The target is a ParB/Sulfiredoxin domain-containing protein from Streptosporangiaceae.

Target sequence: MNRGGGWVNADATAALGGQDHARAAEVEWFQMLAWRWNVSQAKQITAGRTPNGVITTAEWRGMLRMVVIDEIHAESVDLSEPLIAVPVPSGGPLIIDGWHRLHKALSSETETLRAHLLSVDEELTCRMFGGEKGHGWR

Starting nanobody, numbered sequentially: QVQLQESGGGLVQAGGSLRLSCAASAAISEFYAMGWYRQAPGKERAAAAAAAGDIITLAADSVKGRFTISRDNAKNTVYLQMNSLKPEDTAVYYCAASEFSGAEPKYWGQGTQVTVSS

Predicted starting complex, target first:
């Protein structure tokens, strides 16, 4: 069973290896198909920034049905915390952090959420695999 | 359960176009993302293009702007339109389907050869 969004997958953390044990060795990530982004790193990059984008929540209803949502977690998220999104070839920007916030926002008919929109260079920096960075399976 | 069958590969000159098709044996749920992967000689299989829902497409940097993925749900078919082909696009192309957050595709086609001559 896949848990989507920005939550750390224990199997994926083990596959990444090399994590500093003193830090509890967990990296938050988001994956869609053969692309994966380091959400922990994206949060570091955007720390202290003013959000530079707005996401219209209804546009993402279709995609949300493809993300596994922890309903209990979704009830507790803070809608004031900006989403994080990356540029993609079309249909973007793609949300890589805040899918549970999007779920809660749609359930409460909140029309927009603030977001940090990463630049092309920042997306590539956070990309763990996908495209020219290969795929993440055997 | 679900079988994927690619077609449309072949030999084409550089600058040319091909349209690959991938027919599924049963309706693919909207909860699956469809993608095209390719394996060039001496290289690992890599994702070329993928679509999630009808909204988001992903593509390798080397093919964006040239390859377009599209879907016909009534025919259980996904397409890859490949334009401005280059010799480095030579590869076996595989259609695949994954659950949205799955790392490895759940269903694979048998592959279709695309060869681009200079």
């Amino acid at each position: 069973m896949n848990r989507g969004g920005g939550w750390v997958n224990a199997d994926a953390t083990a596959a990444l290896g090399g994590q500093d044990h003193a830090r509890a060795a967990e990296v938050e990530w988001f994956q869609m198909l053969a692309w994966r982004w380091n959400v922990s790193q994206a949060k570091q990059i955007t720390a202290g920034r003013t959000p530079n984008g707005v996401i219209t929540t209804a546009e993402w209803r279709g995609m949300l049905r493809m993300v596994v949502i922890d309903e209990i977690h979704a009830e507790s998220v803070d809608l004031s915390e900006p989403l994080i999104a990356v540029p993609v070839p079309s249909g973007g920007p793609l949300i890589i952090d805040g899918w549970h916030r999007l779920h809660k926002a749609l359930s409460s008919e909140t029309e927009t959420l603030r977001a940090h929109l990463l630049s092309v260079d920042e997306e590539l920096t956070c990309r763990m695999f996908g495209g020219e960075k290969g795929h993440g399976w055997r | 359960q679900v079988q994927l069958q690619e077609s449309g590969g072949g030999l084409v000159q550089a600058g040319g176009s091909l349209r690959l098709s991938c027919a599924a044996s049963a309706a693919i749920s909207e909860f699956y993302a469809m993608g095209w992967y390719r394996q060039a000689p001496g290289k690992e299989r890599a994702a070329a293009a993928a679509a999630a829902g009808d909204i988001i497409t992903l593509a390798a940097d080397s093919v964006k702007g040239r390859f377009t993925i599209s879907r016909d749900n009534a025919k259980n078919t996904v397409y890859l339109q490949m334009n401005s082909l280059k010799p480095e696009d030579t590869a076996v192309y595989y259609c695949a389907a994954s659950e949205f957050s799955g790392a490895e595709p759940k269903y694979w086609g048998q592959g279709t050869q695309v060869t681009v001559s200079s």

All structures and outcomes here are computed predictions, not laboratory measurements.

## Trial 1

With F100→L and G102→H in the binder's CDR3, predicted binding was about the same as for the starting design, which remained the baseline. Leucine kept phenylalanine's contact with target M66 and added W7, while histidine, like glycine, only grazed target Q31 and L33. Position 100 apparently did not need an aromatic ring.

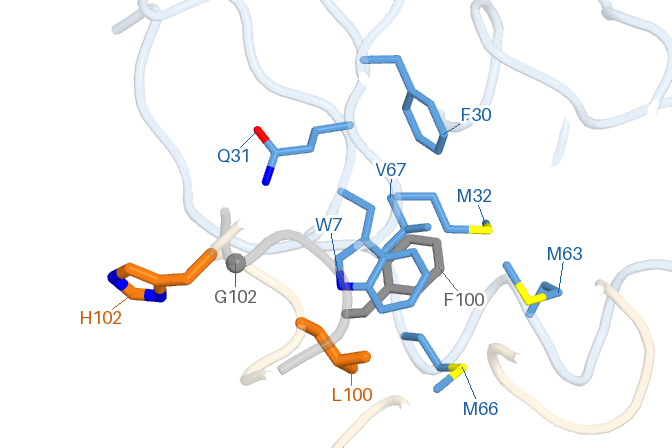
F100→L and G102→H near target W7, Q31 and M66, with old side chains gray, new ones orange and target residues blue. Only one of the repeated predictions is pictured each time, with dashes for its possible hydrogen bonds; only those that persist from model to model count as bonds in the text.

## Trial 2

Following Y32→R in CDR1 and L58→Y in CDR2, predicted binding was far worse, and both were dropped. Binder Y32 had made no stable contact, whereas L58 had rested against target M32, W35 and V88. The variant could not be placed reliably. Tyrosine may have crowded that hydrophobic patch, though the edits were not separated.

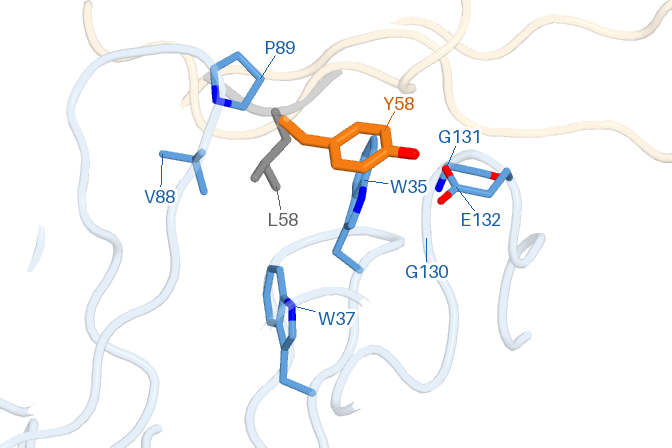
L58→Y, overlaid on the baseline pose, near target W35, W37 and V88.

## Trial 3

As for I56→V in CDR2 and A103→N in CDR3, modelled binding was essentially unchanged, and neither was kept. Valine, one carbon shorter, held target W60, M63 and L94 but lost M32, V88 and G91. Asparagine stayed peripheral. New contacts, including binder L58 with target W37, may have compensated.

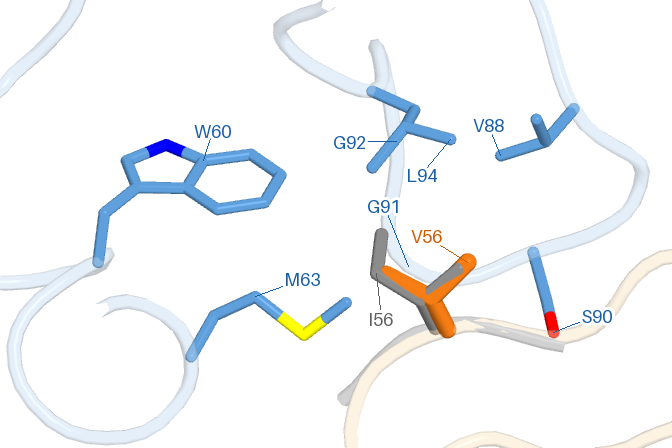
I56→V among target W60, M63 and L94.

## Trial 4

The CDR2 edits I55→R and I56→L were predicted to improve binding, and became the baseline. Arginine kept isoleucine's contacts with target M63 and G91, reached W60, and added a salt bridge to E59 and a hydrogen bond to the G91 backbone. Its long stem and charged tip seemed suited to this mixed surface. Leucine preserved position 56's contacts except target V88. Elsewhere, binder R38 paired with target E132, and binder D61 no longer sat unfavorably near that acid.

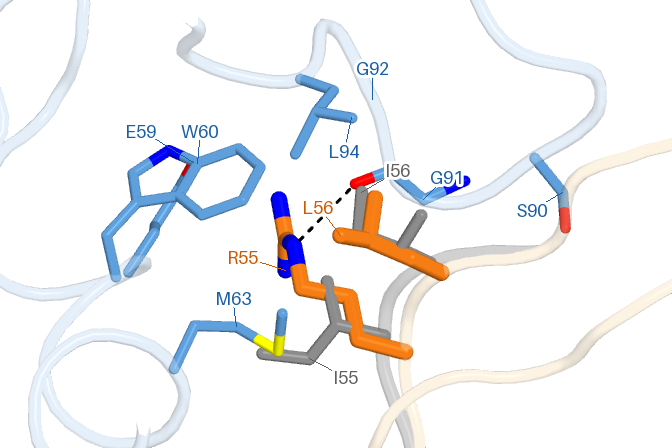
I55→R and I56→L near target E59, W60, M63 and G91.

## Trial 5

With L58→V, F100→M and S101→Y in place, predicted binding was far weaker, so the baseline stood. Binder L58 had lain against target M32, W35, W37 and V88, while F100 touched target W7 and S101 only brushed it. No dependable pose emerged. Shortening the well-packed leucine was a plausible cause, but either CDR3 edit could have contributed.

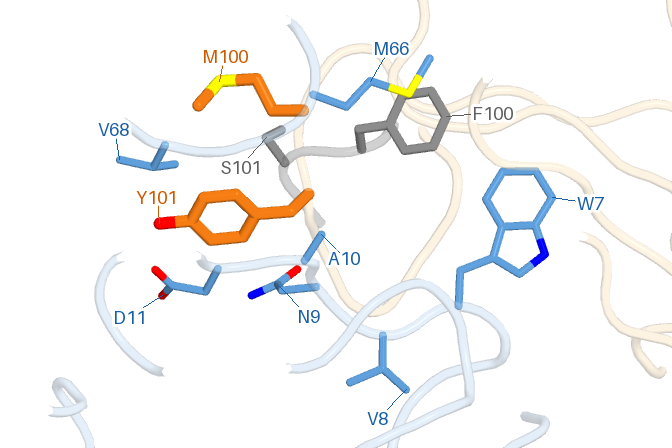
F100→M and S101→Y near target W7, V8 and M66.

## Trial 6

The variant carrying E30→P, L56→S and F100→L was predicted to bind worse and was set aside. Serine traded leucine's packing against target M32, W60, M63, G91 and L94 for a hydrogen bond to the G92 backbone, probably a poor exchange in a greasy pocket. The pose shifted, and binder R55 lost target G91. Binder P30 skimmed target M66, while L100 met target M66 and V68 instead of W7.

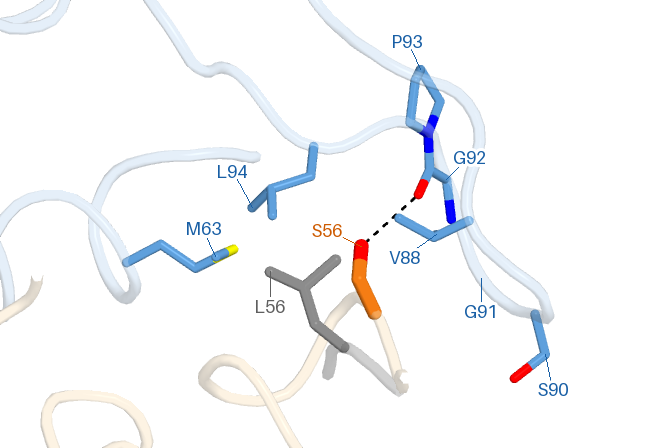
L56→S near target M63, G92 and L94.

## Trial 7

Following A33→S in CDR1 and the reversion L56→I, predicted binding improved, and both were carried forward. Isoleucine touched the same target residues as leucine. Serine made lighter contact with target L33 than alanine had, while binder A52 and L58 picked up that residue. The contacts did not clearly explain the gain.

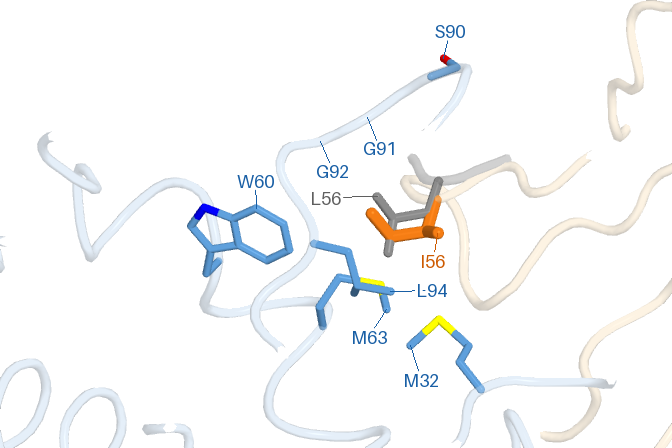
L56→I among target M32, W60, M63 and L94.

## Trial 8

For A50→V and R55→Y in CDR2, the prediction was looser binding, and the baseline stayed. Valine met target L33 just as alanine had. Tyrosine lay against target G62, M63 and M66, giving up arginine's salt bridge to E59, its backbone hydrogen bonds and its W60 contact. Binder I56 also lost target W60. The ring seemed a poor substitute for arginine's reach and charge.

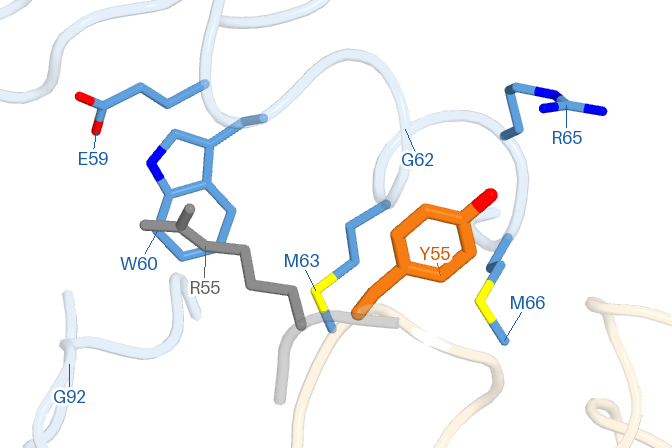
R55→Y near target E59, G62, M63 and M66.

## Trial 9

M34→V in CDR1 was predicted to strengthen binding on its own, and joined the baseline. Neither side chain made a lasting target contact, and binder D61 even lost a backbone hydrogen bond to target E132. Position 34 usually faces into the nanobody's core, so an indirect effect on the loops is possible, but the contacts offered no explanation.

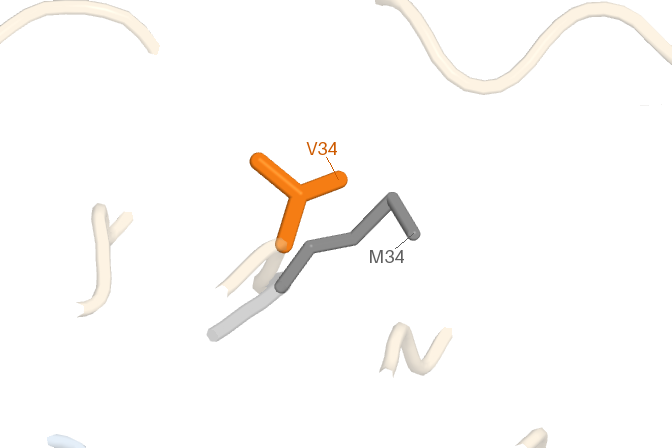
M34→V, with no target residue close enough to draw.

## Trial 10

With L58→V alone, computed binding was far weaker, and leucine was retained. Valine still touched target M32 and W35 but lost L33, W37 and V88. Binder Y32 and A52 also let go of target L33. Valine is hydrophobic too, so the likely problem was its shorter reach and branching next to the backbone.

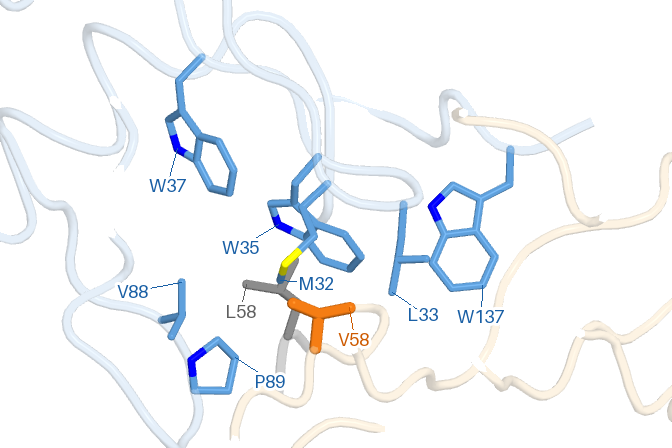
L58→V near target M32, W35, W37 and V88.

## Trial 11

The CDR2 edits G53→K, D54→T and L58→Q were predicted to make binding far worse, and none was kept. Binder G53 and D54 had only skimmed target M63, and the variant had no credible pose to compare. Glutamine would put a polar amide into leucine's hydrophobic site, although replacing the flexible glycine could also have strained the loop.

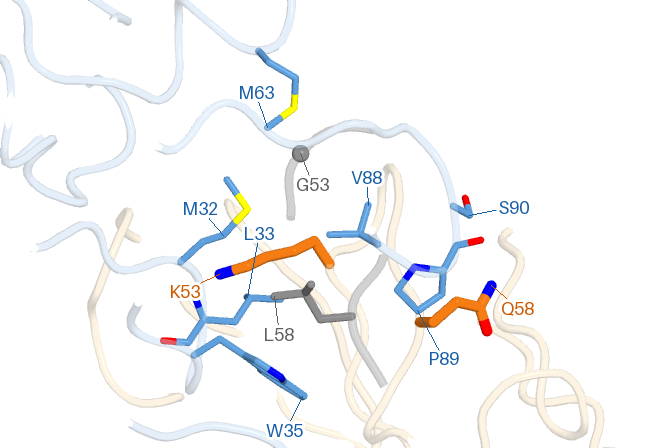
L58→Q and G53→K, overlaid on the baseline pose, near target M32, W35 and M63.

## Trial 12

Following R55→Y and I56→F, modelled binding fell sharply, leaving the baseline unchanged. Tyrosine again lay along target G62, M63 and M66, now hydrogen bonding to R65, but abandoned E59 and G91. Phenylalanine kept only target M63 and L94 from isoleucine's pocket, and the pose moved. Two neighboring rings were probably too bulky to seat this part of CDR2.

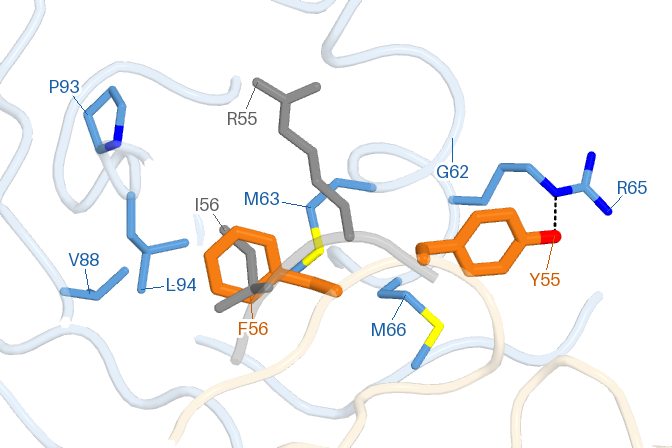
R55→Y and I56→F near target M63, R65, M66 and L94.

## Trial 13

As for S33→R and E104→L, predicted binding was far poorer, and both were discarded. Binder S33 had sat lightly against target L33, and E104, in CDR3, against target W137. No reliable pose was found. Arginine may have been too large for a position previously filled by alanine or serine, but the contacts could not settle which edit mattered.

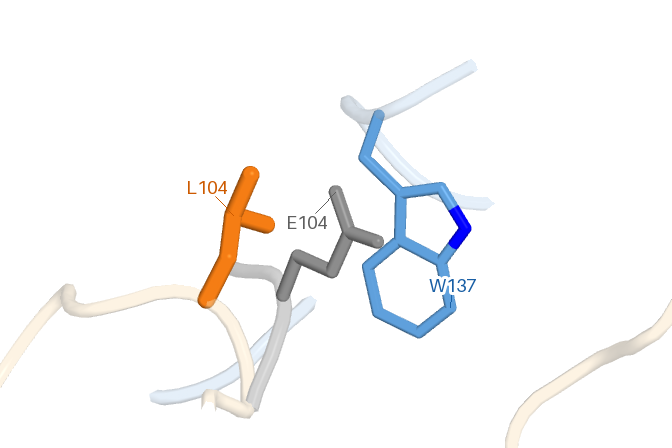
E104→L, overlaid on the baseline pose, beside target W137.

## Trial 14

The variant with A50→V, A51→T and E104→R was predicted to bind better and became the baseline. Valine turned a glancing contact with target L33 into packing against L33 and W35, while threonine remained marginal. Arginine kept glutamate's contact with target W137, where a positive charge could interact favorably with the indole ring. No single edit could be credited, but valine's success in this company pointed toward R55→Y as the liability in trial 8.

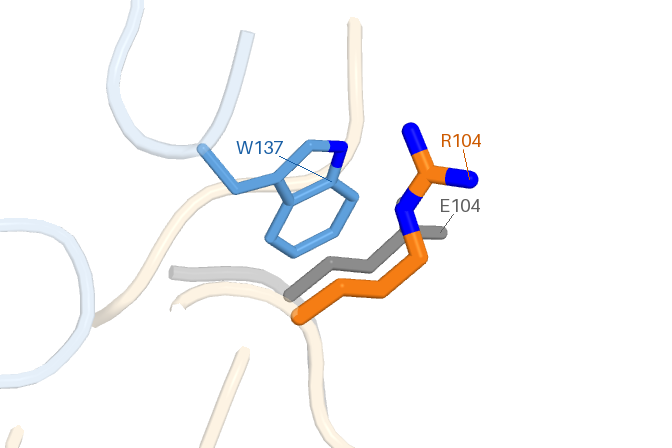
E104→R beside target W137.

## Trial 15

With L58→F as the sole edit, predicted binding was far weaker, and the baseline held. Leucine had fitted against target M32, W35 and V88, whereas the phenylalanine variant had no trustworthy pose. Since the smaller valine had also fared badly, this site appeared to select for shape as well as hydrophobicity.

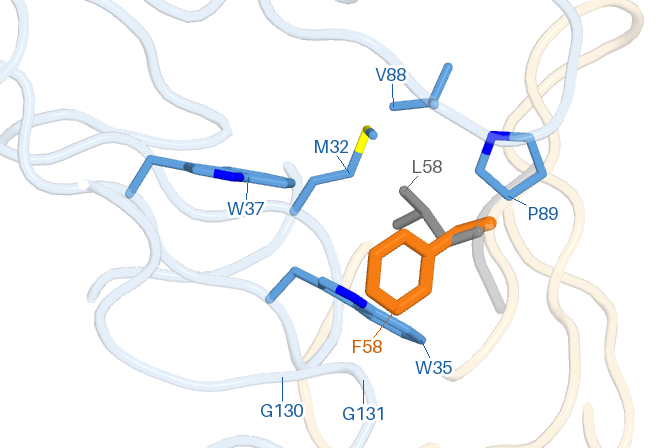
L58→F, overlaid on the baseline pose, near target M32, W35 and V88.

## Trial 16

Pairing L58→F with A59→M gave far worse predicted binding, and neither was adopted. Binder A59 had only brushed target W35, P89 and G131, and again the variant could not be placed with confidence. Phenylalanine alone had produced the same outcome, so methionine's own effect was unknown beyond its offering no rescue.

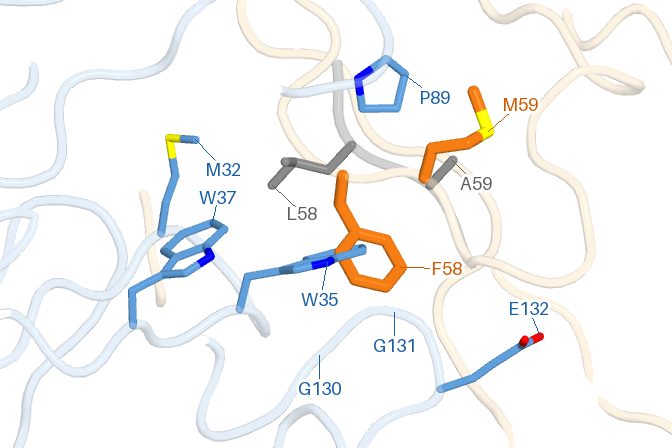
L58→F and A59→M, overlaid on the baseline pose, near target W35, P89 and G131.

## Trial 17

Following G53→W and L58→I, computed binding was far worse, so the baseline stood. No convincing pose remained. Tryptophan added great bulk where glycine had just cleared target M63 and M66. Isoleucine matches leucine's size but branches like valine, and might fit poorly against target M32, W35 and V88. Either could have been responsible.

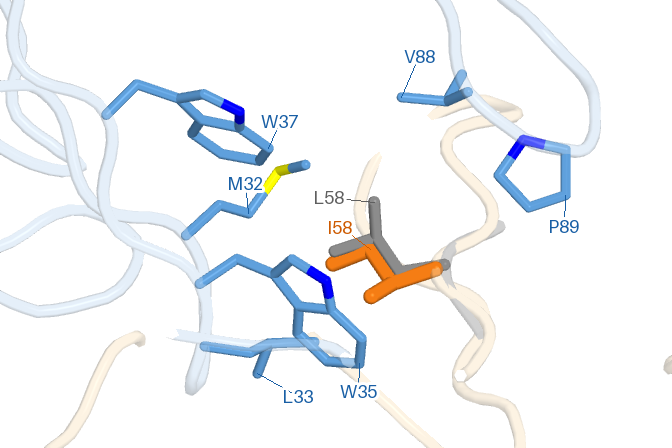
L58→I, overlaid on the baseline pose, near target M32, W35 and V88.

## Trial 18

For D54→G and R55→L, the prediction was weaker binding, and both were dropped. Glycine lost aspartate's contact with target G62. Leucine kept target W60 and M63 but lost G91, to whose backbone its side chain could not hydrogen bond. Binder T57 also lost a hydrogen bond to the target S90 backbone. Hydrophobic packing at position 55 seemed to replace only part of arginine's role.

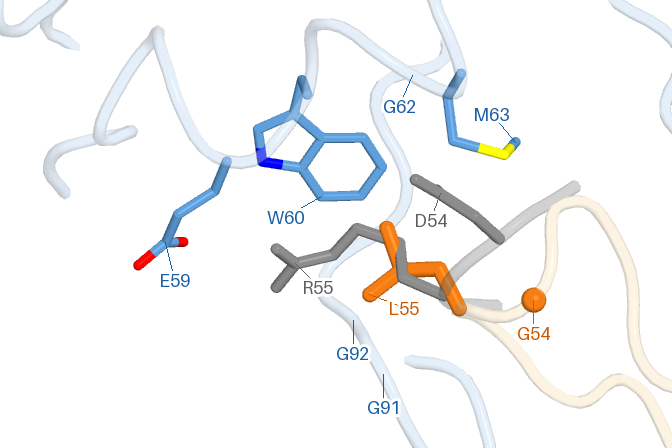
D54→G and R55→L near target W60, G62, M63 and G91.

## The best design and what the target wants

The best design came from trial 14. It carried A33→S, M34→V, A50→V, A51→T, I55→R and E104→R, had a confidently modelled interface, and was predicted to bind far better than the starting nanobody.

Final sequence: QVQLQESGGGLVQAGGSLRLSCAASAAISEFYSVGWYRQAPGKERAAAAVTAGDRITLAADSVKGRFTISRDNAKNTVYLQMNSLKPEDTAVYYCAASEFSGARPKYWGQGTQVTVSS

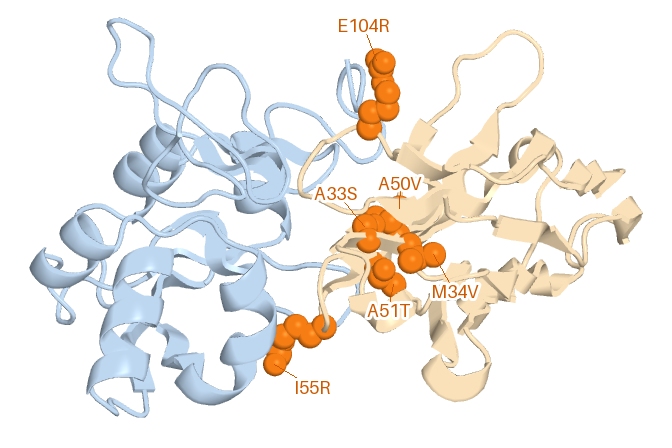
The final complex, with the target pale blue, the binder pale orange and side chains that differ from the start as orange spheres.

The predictions favor an interface carried by the binder's CDR2. Position 58 wants leucine against target M32, W35 and V88, as every variant that replaced it was predicted to bind far worse. Position 56 suits a medium aliphatic side chain, such as isoleucine, in the pocket around target W60, M63 and L94. Position 55 favors arginine, which packs there while hydrogen bonding to target G91, although its salt bridge to target E59 was absent from the final model. Binder T57, never varied, hydrogen bonds to target S90.

Around that core, the predictions favor small binder residues at 33 and 50 against target L33, valine at 34, and arginine at 104 beside target W137, though only the valine at 34 was tested alone. Framework R38 and D61 add salt bridges to target E132 and R127, respectively. The models argue most clearly against replacing binder L58 and, less firmly because the edits came in combination, against tyrosine or leucine at 55, serine or phenylalanine at 56, and bulky side chains at 33 or 53.